The binder covers one continuous face of the target: a greasy strip laid across neighbouring strands, with an acidic loop at one end and a loop rich in small and polar residues at the other. The target is the sulfur carrier protein ThiS from Vampirovibrio, a small protein that carries sulfur for making the thiazole part of thiamin. The binder is an antibody Fv, a VH paired with a VL. Everything here is computed, not measured: the complexes are predicted structures, and each variant is judged on how good its predicted interface looks.

Target sequence: MMQLLVNGEPHQVPEATSVQDLLNQLGYEPKAIAVAVDGDFVPKHQYATLALRPAQSVEVLSPMQGG

Starting Fv, VH then VL: VH: QVQLVQSGAEVKKPGSSVKVSCKASGGDIYLAIASWVRQAPGQGLEWMGWILSVIGMLNYAQKFQGRVIITADESSNTAYMELNSLKSEDTAVYYCAKGRILGVRPESNLITQVIDIWGQGTMVTVSS VL: DIVLTQTPLSLPVSLGDQASISCRSSQSLVSSNGKNSLHWYLQKPGQSPKLLIYKVSNRYSGVPDRFSGSGSGTDFTLKISRVEAEDLGVYFCSQDSESQTPTFGAGTKLELK

Backbone model:
């Protein structure tokens, strides 16, 4: 298990959890969101393959006003 | 490493418009906050606005509201800033810059960021 | 808009001196997460600004440890423990609070005596 920050709050996840795995664990719908890891947005095609590391900061953003 | 390369210097007459381009390499401008900041000769830095294309967000400084248009083109990996109705006091170096997200409030989409990568700047001179 | 006031505007030094630059904010910069969104940039002559310090005290990648930032609320300080020739230029503080337009201080020119 490792700890991440998700929108500023601690979360525990298995080692080598991908961005997609994290979104599934948190119950997010992938079409409605954008994800930044340590300040940089991740292309959606990388969600399944980008493994998160301990103590990384993940920001999940819902497009409320965008097209 | 992300790099930002801007279009060349321009000389403009009062009342005209300028459009400055900012081509990114080593990263996707569509996935970044692209900011525009200007610096008049011998003066400090003045934020003009930013765009975050991946979620369709724009933010303009009130001073430039109605005169500035910030856009980005994903296919060419290029951001643009257009400033209309130019005046002599618009003479400045115009920088494009990439922001790094520091935090997001998900309910309101309030974003804090810091500019970490700057373009080389584009001198725009407005004179009659 | 949040006004950032830098002092001094000009700071003459000899190489090897310690330097200290102040930034005062017209409003508290404490955000909802308890962190101040105050940053420091260096602009060397003829160059674009470069990020040095973000969120008060965090050194950006590649920034030497002779640079340090401190402060909270409205009063912030950038210190250089031993000035080197490559440190000369204009230092700007900036803020990016969640509900306000980003703003910059007027700059502090670090120059040789």
């Amino acid at each position: 298990m490792m700890q991440l920050l998700v929108n500023g709050e601690p979360h525990q996840v298995p080692e080598a959890t991908s961005v997609q795995d994290l979104l599934n664990q948190l119950g997010y719908e992938p079409k409605a969101i954008a994800v930044a890891v340590d300040g940089d947005f991740v292309p959606k095609h990388q969600y399944a393959t980008l493994a998160l590391r301990p103590a990384q900061s993940v920001e999940v953003l819902s497009p409320m006003q965008g097209g | 490493q992300v790099q930002l390369v801007q279009s060349g210097a321009e000389v403009k007459k009062p009342g005209s418009s300028v459009k400055v381009s900012c081509k990114a390499s080593g990263g996707d401008i569509y996935l970044a906050i692209a900011s525009w900041v200007r610096q008049a000769p011998g003066q400090g830095l003045e934020w003009m606005g930013w765009i975050l294309s991946v979620i369709g967000m724009l933010n303009y400084a009130q001073k430039f509201q109605g005169r500035v248009i910030i856009t980005a083109d994903e296919s060419s990996n290029t951001a643009y800033m257009e400033l209309n109705s130019l005046k002599s006091e618009d003479t400045a170096v115009y920088y494009c810059a990439k922001g790094r997200i520091l935090g997001v409030r998900p309910e309101s989409n309030l974003i804090t960021q810091v500019i970490d990568i700057w373009g080389q700047g584009t001198m725009v001179t407005v004179s009659s | 808009d949040i006004v950032l006031t830098q002092t001094p505007l000009s700071l003459p030094v000899s190489l090897g001196d310690q330097a200290s630059i102040s930034c005062r904010s017209s409003q508290s910069l404490v955000s909802s997460n308890g962190k101040n969104s105050l940053h420091w940039y260096l602009q060397k002559p003829g160059q674009s600004p470069k990020l040095l310090i973000y969120k008060v005290s965090n050194r950006y990648s590649g920034v030497p440890d002779r640079f340090s930032g401190s402060g909270s609320g409205t009063d912030f300080t950038l210190k250089i423990s031993r000035v080197e020739a490559e440190d000369l230029g204009v230092y700007f503080c900036s803020q990016d609070s969640e509900s306000q337009t980003p703003t910059f201080g007027a700059g502090t020119k670090l120059e040789l005596k």

Residues are numbered sequentially along each chain as shown, not by an antibody numbering scheme.

In the starting model, VH makes all the listed contacts. At the acidic end, VH K98 and R100 form salt bridges with target D40, and the R100 side chain also hydrogen-bonds the backbone of D38. In the middle, VH I101 pairs backbone to backbone with target G39 and rests on F41 and E59, while VH L31 and L52 also reach F41. VH I55, V104 and I111 cover target L61, P106 sits against N7, and the N109 side chain hydrogen-bonds the backbone of S62. This Fv is the first template.

The first variant carries two VH substitutions, G to Q at position 56 in CDR-H2 and I to L at position 111 in CDR-H3. The modelled interaction stays about as strong, and the template is kept. Q56, like G56, finds no lasting partner on the target. L111 touches target L61 more lightly than I111 does, while nearby VH V54 picks up a contact with A34, which may offset the loss.

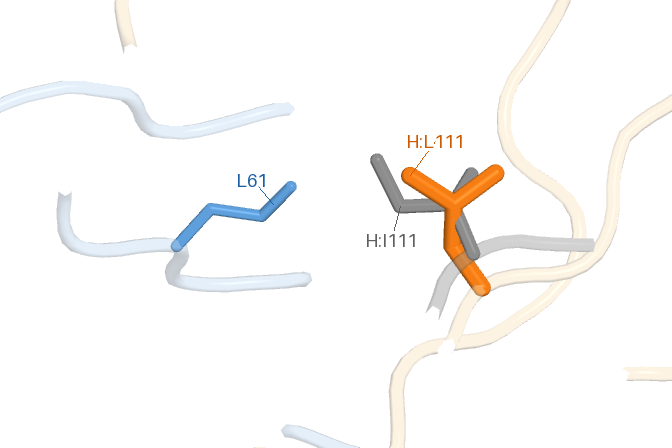
VH I111L beside target L61, with the old side chain in gray, the new one in orange and the target's residues in blue. In every panel, a dashed line is a polar contact in that particular model; some don't hold up in repeat predictions, and the text doesn't count them.

Next come I to G at position 101 and L to Y at position 102, neighbours in CDR-H3. The modelled interaction gets weaker, so both are dropped. In the template, I101 covers target G39, F41 and E59, and L102 only grazes E59. The variant's model is too uncertain here to compare contacts. Glycine has no side chain to cover F41, a plausible part of the loss, though Y102 could contribute too.

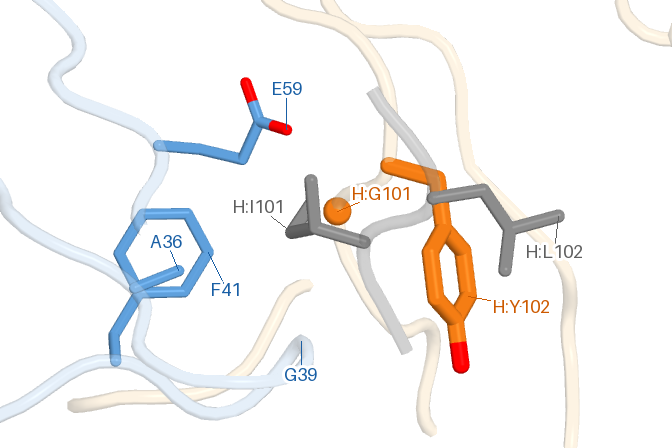
VH I101G and L102Y, with target A36, G39, F41 and E59.

Another variant pairs K to R at position 98 with P to L at position 106, both in CDR-H3. It gives a weaker modelled interaction and the template stands. R98 keeps the salt bridge with target D40, and L106 still lies against N7. The listed contacts therefore don't explain the drop, and the two substitutions cannot be separated.

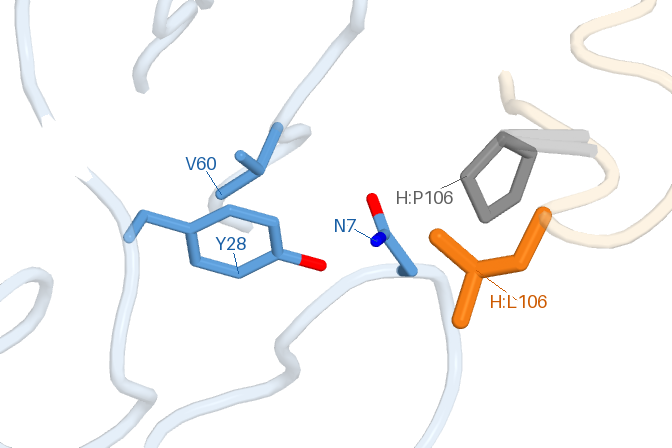
VH P106L near target N7, Y28 and V60.

L to F at position 31 in CDR-H1 is combined with R to K at position 100 in CDR-H3. The modelled interaction is essentially unchanged, and neither is carried forward. K100 reproduces what R100 does: a salt bridge with target D40, a side-chain hydrogen bond to the D38 backbone and contact with G39. F31 trades target F41 for K44 while staying on P43, and the whole binding pose moves somewhat, so contacts are harder to compare one by one.

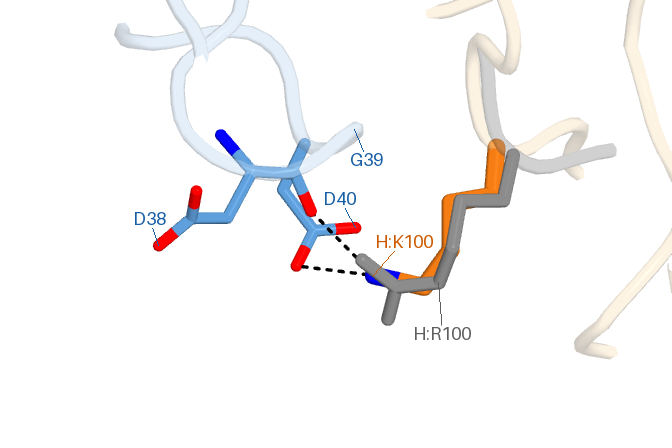
VH R100K facing target D38, G39 and D40.

R to K at position 100 appears again, now with L to N at position 102. Predicted strength is level with the template, which remains in place. K100 holds the salt bridge with target D40 but not the hydrogen bond to the D38 backbone, and N102 has no steady contact. Elsewhere V104 loses its backbone hydrogen bond to target E59 and P106 leaves N7, while V54 gains A34. Why these changes balance out is not clear from the contacts.

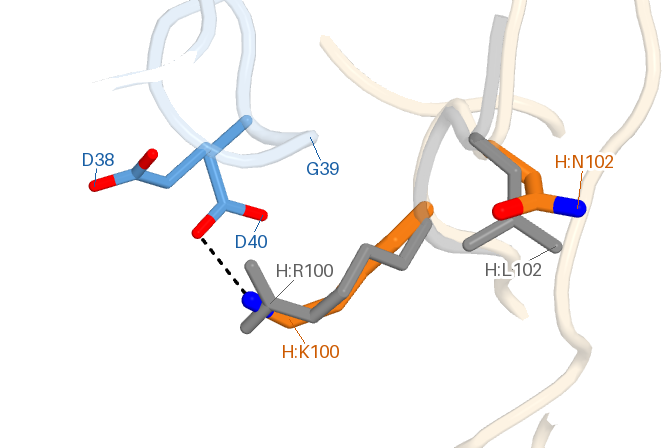
VH R100K and L102N, with target D38, G39 and D40.

The following variant has R to T at position 100 and N to W at position 109. The modelled interaction weakens, and both are set aside. T100 still touches target G39 but loses the salt bridge with D40 and the bond to D38. W109 gives up the hydrogen bond to the S62 backbone and lies on S62 and P63 instead. Losing a positive charge opposite D40 probably hurts, though W109 may share the blame.

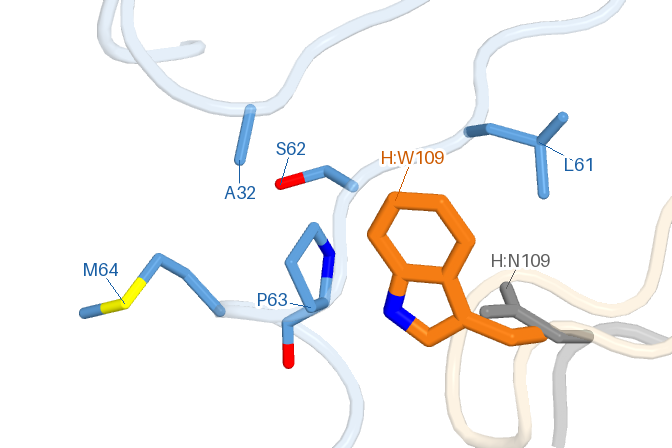
VH N109W against target A32, L61, S62, P63 and M64.

I to L at position 55 in CDR-H2 is tried with I to F at position 111. The modelled interaction gets stronger, and both substitutions enter the template. I55 rests on target A34 and L61; L55 covers those and also reaches I33 and P63. F111 stays on L61, as I111 did. The wider greasy contact from L55 is a likely contributor, but the pair was tested only together.

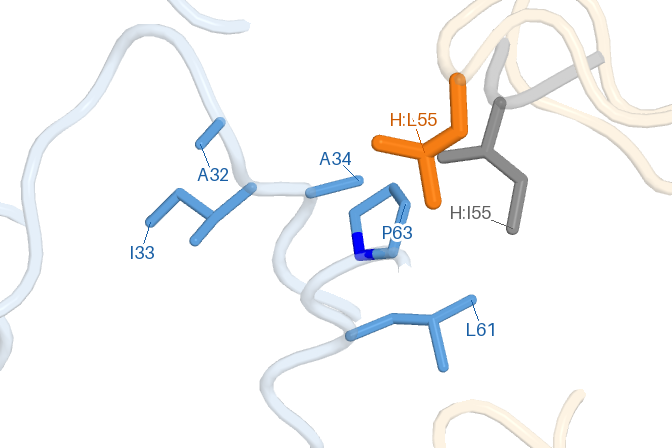
VH I55L over target A32, I33, A34, L61 and P63.

On that template, M to R at position 57 in CDR-H2 is joined by I to V at position 101. The predicted interaction is stronger again, and both are carried forward. M57 merely brushes target L61, whereas the R57 side chain hydrogen-bonds the S62 backbone and lies on P63. V101 keeps every contact of I101, including the backbone pairing with G39. L55 now also touches S62, and N109 gains a bond to it. The new polar contacts of R57 may explain much of the gain.

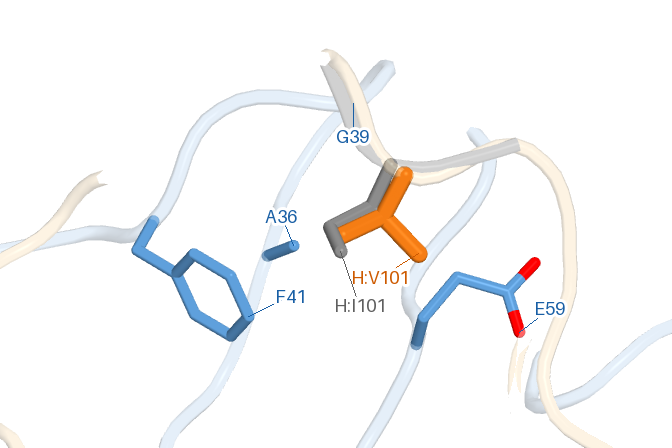
VH I101V beside target A36, G39, F41 and E59.

L to M at position 31 and F to W at position 111 form the next variant. Its modelled interaction is weaker, leaving the template as it was. M31 moves from target F41 to K44 while keeping P43, and W111 remains on L61. Around them, L55 and R57 both lose P63, and N109 loses its bond to S62. The bulk of tryptophan may disturb these neighbours, but M31 is not ruled out as the cause.

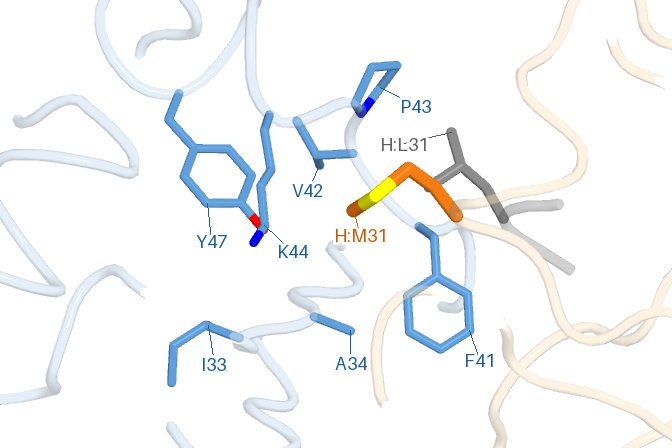
VH L31M near target I33, A34, F41, V42, P43, K44 and Y47.

V to Q at position 101 is paired with L to I at position 110, also in CDR-H3. The modelled interaction becomes much weaker, and the template is retained. Q101 preserves the backbone pairing with target G39 and still touches F41 and E59, but it leaves A36 and leans on L61. Position 110 has no steady contact in either form. A polar side chain probably fits poorly against this largely greasy patch.

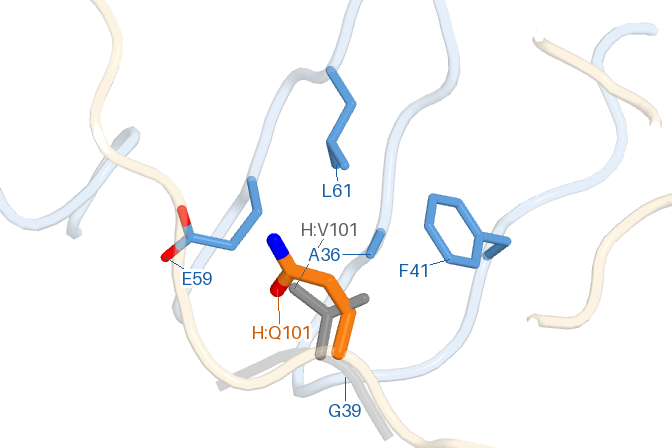
VH V101Q among target A36, G39, F41, E59 and L61.

R to K at position 100 returns with S to N at position 108 in CDR-H3. The variant is predicted to bind about as strongly as the template, which does not change. K100 keeps target G39 and the salt bridge with D40 while losing the D38 bond, and N108 only skims Q65. Retaining the positive charge may be what matters most at position 100.

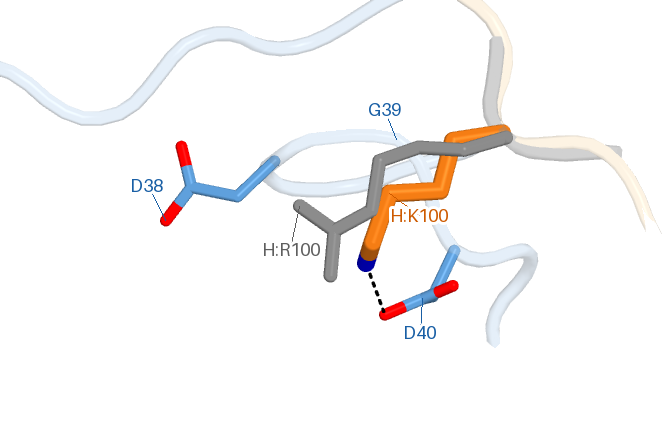
VH R100K at target D38, G39 and D40.

P to T at position 106 and S to I at position 108 are tested together. The modelled interaction gets weaker, and neither is kept. T106 still sits against target N7, and I108 adds only a faint touch on Q65. Nothing in these contacts accounts for the loss.

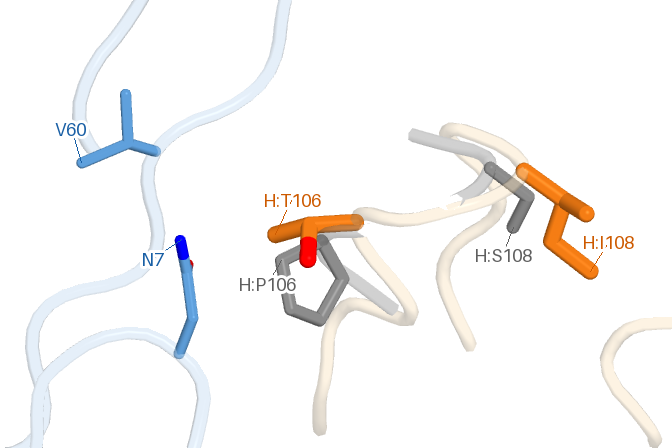
VH P106T and S108I, with target N7 and V60.

N to R at position 109 and F to Q at position 111 make up another variant. The modelled interaction falls sharply, and the template survives unchanged. N109 had hydrogen bonds to target S62 and its backbone; R109 has only loose touches on Y28, V60, S62 and Q65. Q111 barely meets L61, and R57 comes off P63, while V54 gains A34. Losing both the S62 bonds and the greasy cover on L61 is a reasonable explanation, without showing which costs more.

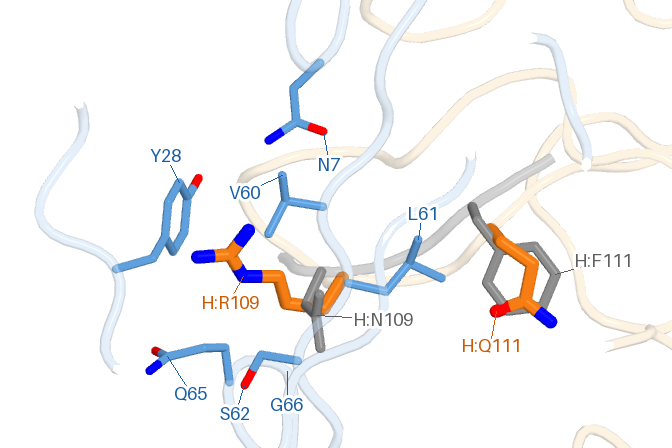
VH N109R and F111Q near target N7, Y28, V60, L61, S62, Q65 and G66.

L to W at position 55 comes with R to H at position 100. The modelled interaction is much weaker, so both are rejected. W55 holds target A34 and L61 and adds a hydrogen bond to the S62 backbone, but loses its packing on I33, S62 and P63. R57 loses both its contacts, and N109 its bond to S62. H100 keeps D38 and G39 without the salt bridge to D40, perhaps because histidine is often uncharged.

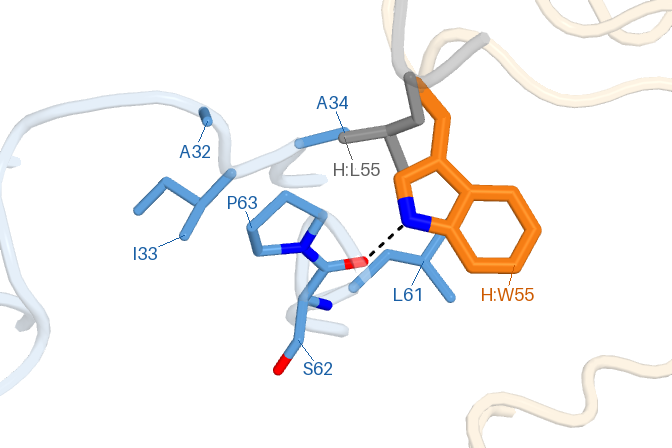
VH L55W over target A32, I33, A34, L61, S62 and P63.

A to L at position 32 in CDR-H1 is combined with R to K at position 100. The modelled interaction gets stronger, and both join the template. Yet K100 makes the same contacts as R100 with target D38, G39 and D40, and position 32 touches nothing steadily before or after. The gain is therefore unexplained by the contacts, and neither substitution can claim it alone.

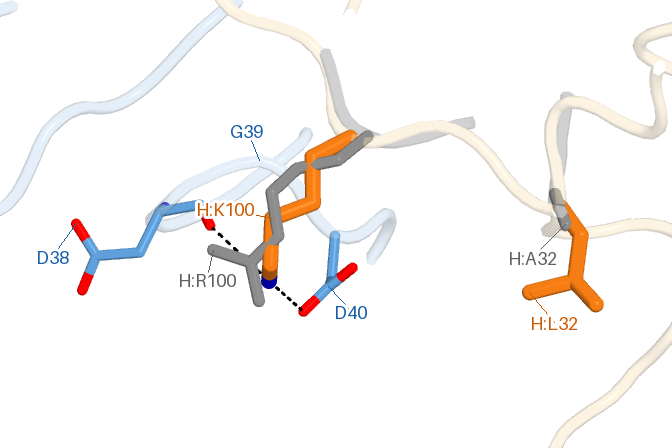
VH R100K and A32L, with target D38, G39 and D40.

The next variant brings L to V at position 55 and F to E at position 111. It shows a much weaker modelled interaction, and the template holds. V55, being shorter, loses target I33 and A34 but keeps L61, S62 and P63. E111 has no steady contact where F111 covered L61. R57 shifts from P63 to L61, and V54 gains A34. An acidic side chain is a poor match for a greasy leucine, which probably accounts for part of the fall.

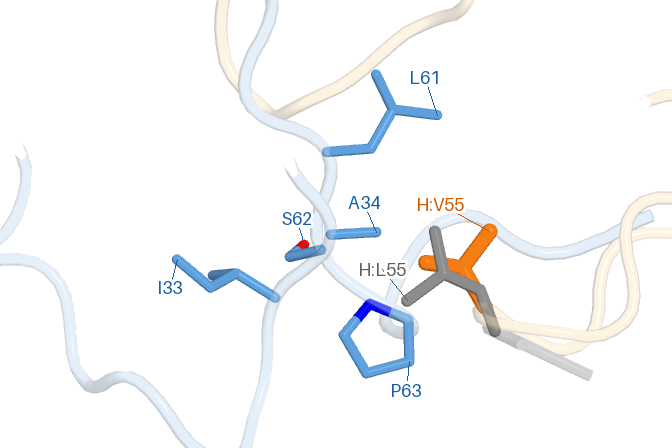
VH L55V near target I33, A34, L61, S62 and P63.

Two VL substitutions follow: N to D at position 58 in CDR-L2 and E to D at position 98 in CDR-L3. The modelled interaction is about as strong as before, and the template is not updated. Neither position has a steady target contact in either form, which fits the lack of effect.

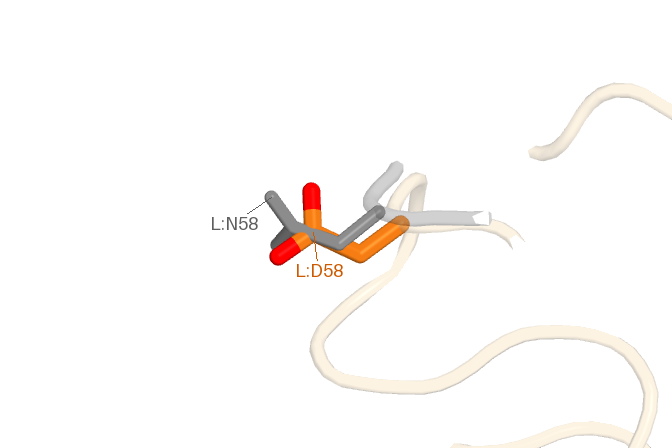
VL N58D, with no target residue close enough to be drawn.

L to I at position 55 is paired with K to R at position 100, restoring the starting residue at both. The modelled interaction gets weaker, and L55 and K100 stay. I55 keeps target I33, A34, L61 and S62 but loses P63. R100 matches K100 contact for contact, so the lost P63 packing is the only visible clue.

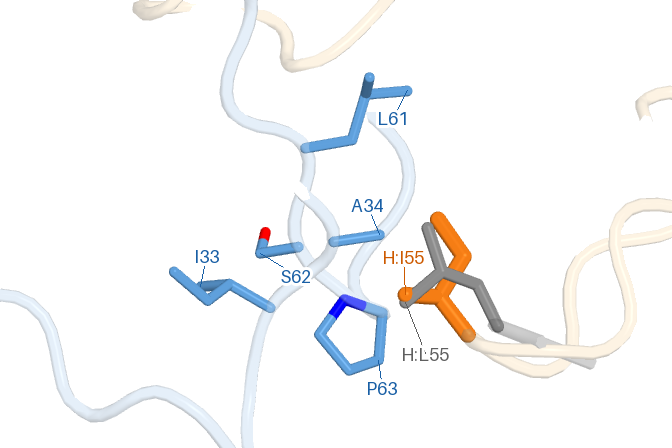
VH L55I over target I33, A34, L61, S62 and P63.

The best design is thus the template that gained A32L and R100K, on top of I55L, I111F, M57R and I101V, all in VH. Its predicted interaction is much stronger than that of the starting Fv.

Final Fv, VH then VL: VH: QVQLVQSGAEVKKPGSSVKVSCKASGGDIYLLIASWVRQAPGQGLEWMGWILSVLGRLNYAQKFQGRVIITADESSNTAYMELNSLKSEDTAVYYCAKGKVLGVRPESNLFTQVIDIWGQGTMVTVSS VL: DIVLTQTPLSLPVSLGDQASISCRSSQSLVSSNGKNSLHWYLQKPGQSPKLLIYKVSNRYSGVPDRFSGSGSGTDFTLKISRVEAEDLGVYFCSQDSESQTPTFGAGTKLELK

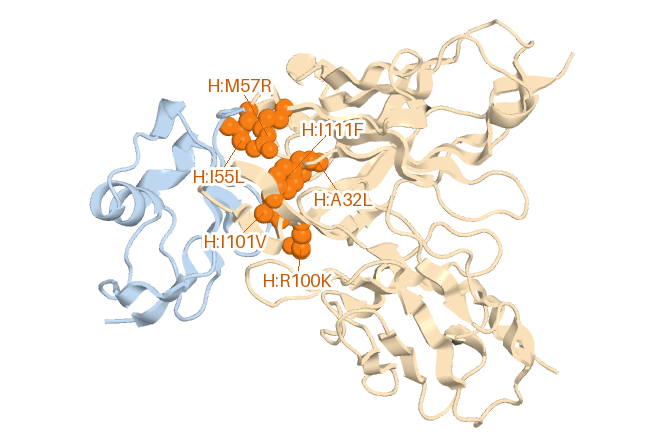
The whole final complex, target in pale blue and binder in pale orange, with the side chains that differ from the start as orange spheres.

What this target wants from a binder, as far as the predictions go, is a greasy centre held between a positive end and a polar end. Opposite target D40, they favor a positive side chain at VH 100: K and R both keep the salt bridge, while the variants with T or H lose it and weaken. K98 makes a second salt bridge; R98 does too, but its variant was weaker for unclear reasons. VH D116 sits close to D40 with the same charge, an untested weak point.

Over target A36 and F41, position 101 favors a branched greasy residue, V or I, and the variants with G or Q do worse. Over I33, A34, L61 and P63, position 55 favors L; W, V and I all appear in weaker variants. Position 111 needs a greasy side chain on L61, with F in the best design, and the variants with polar Q or acidic E fall furthest. W there is no improvement.

Near target S62, the predictions favor N at 109, with W and R best avoided, and R at 57. P at 106 and L at 31 are the safer choices, though no replacement there was tested alone. Most substitutions were tried in pairs, so these preferences are firmest where several variants agree.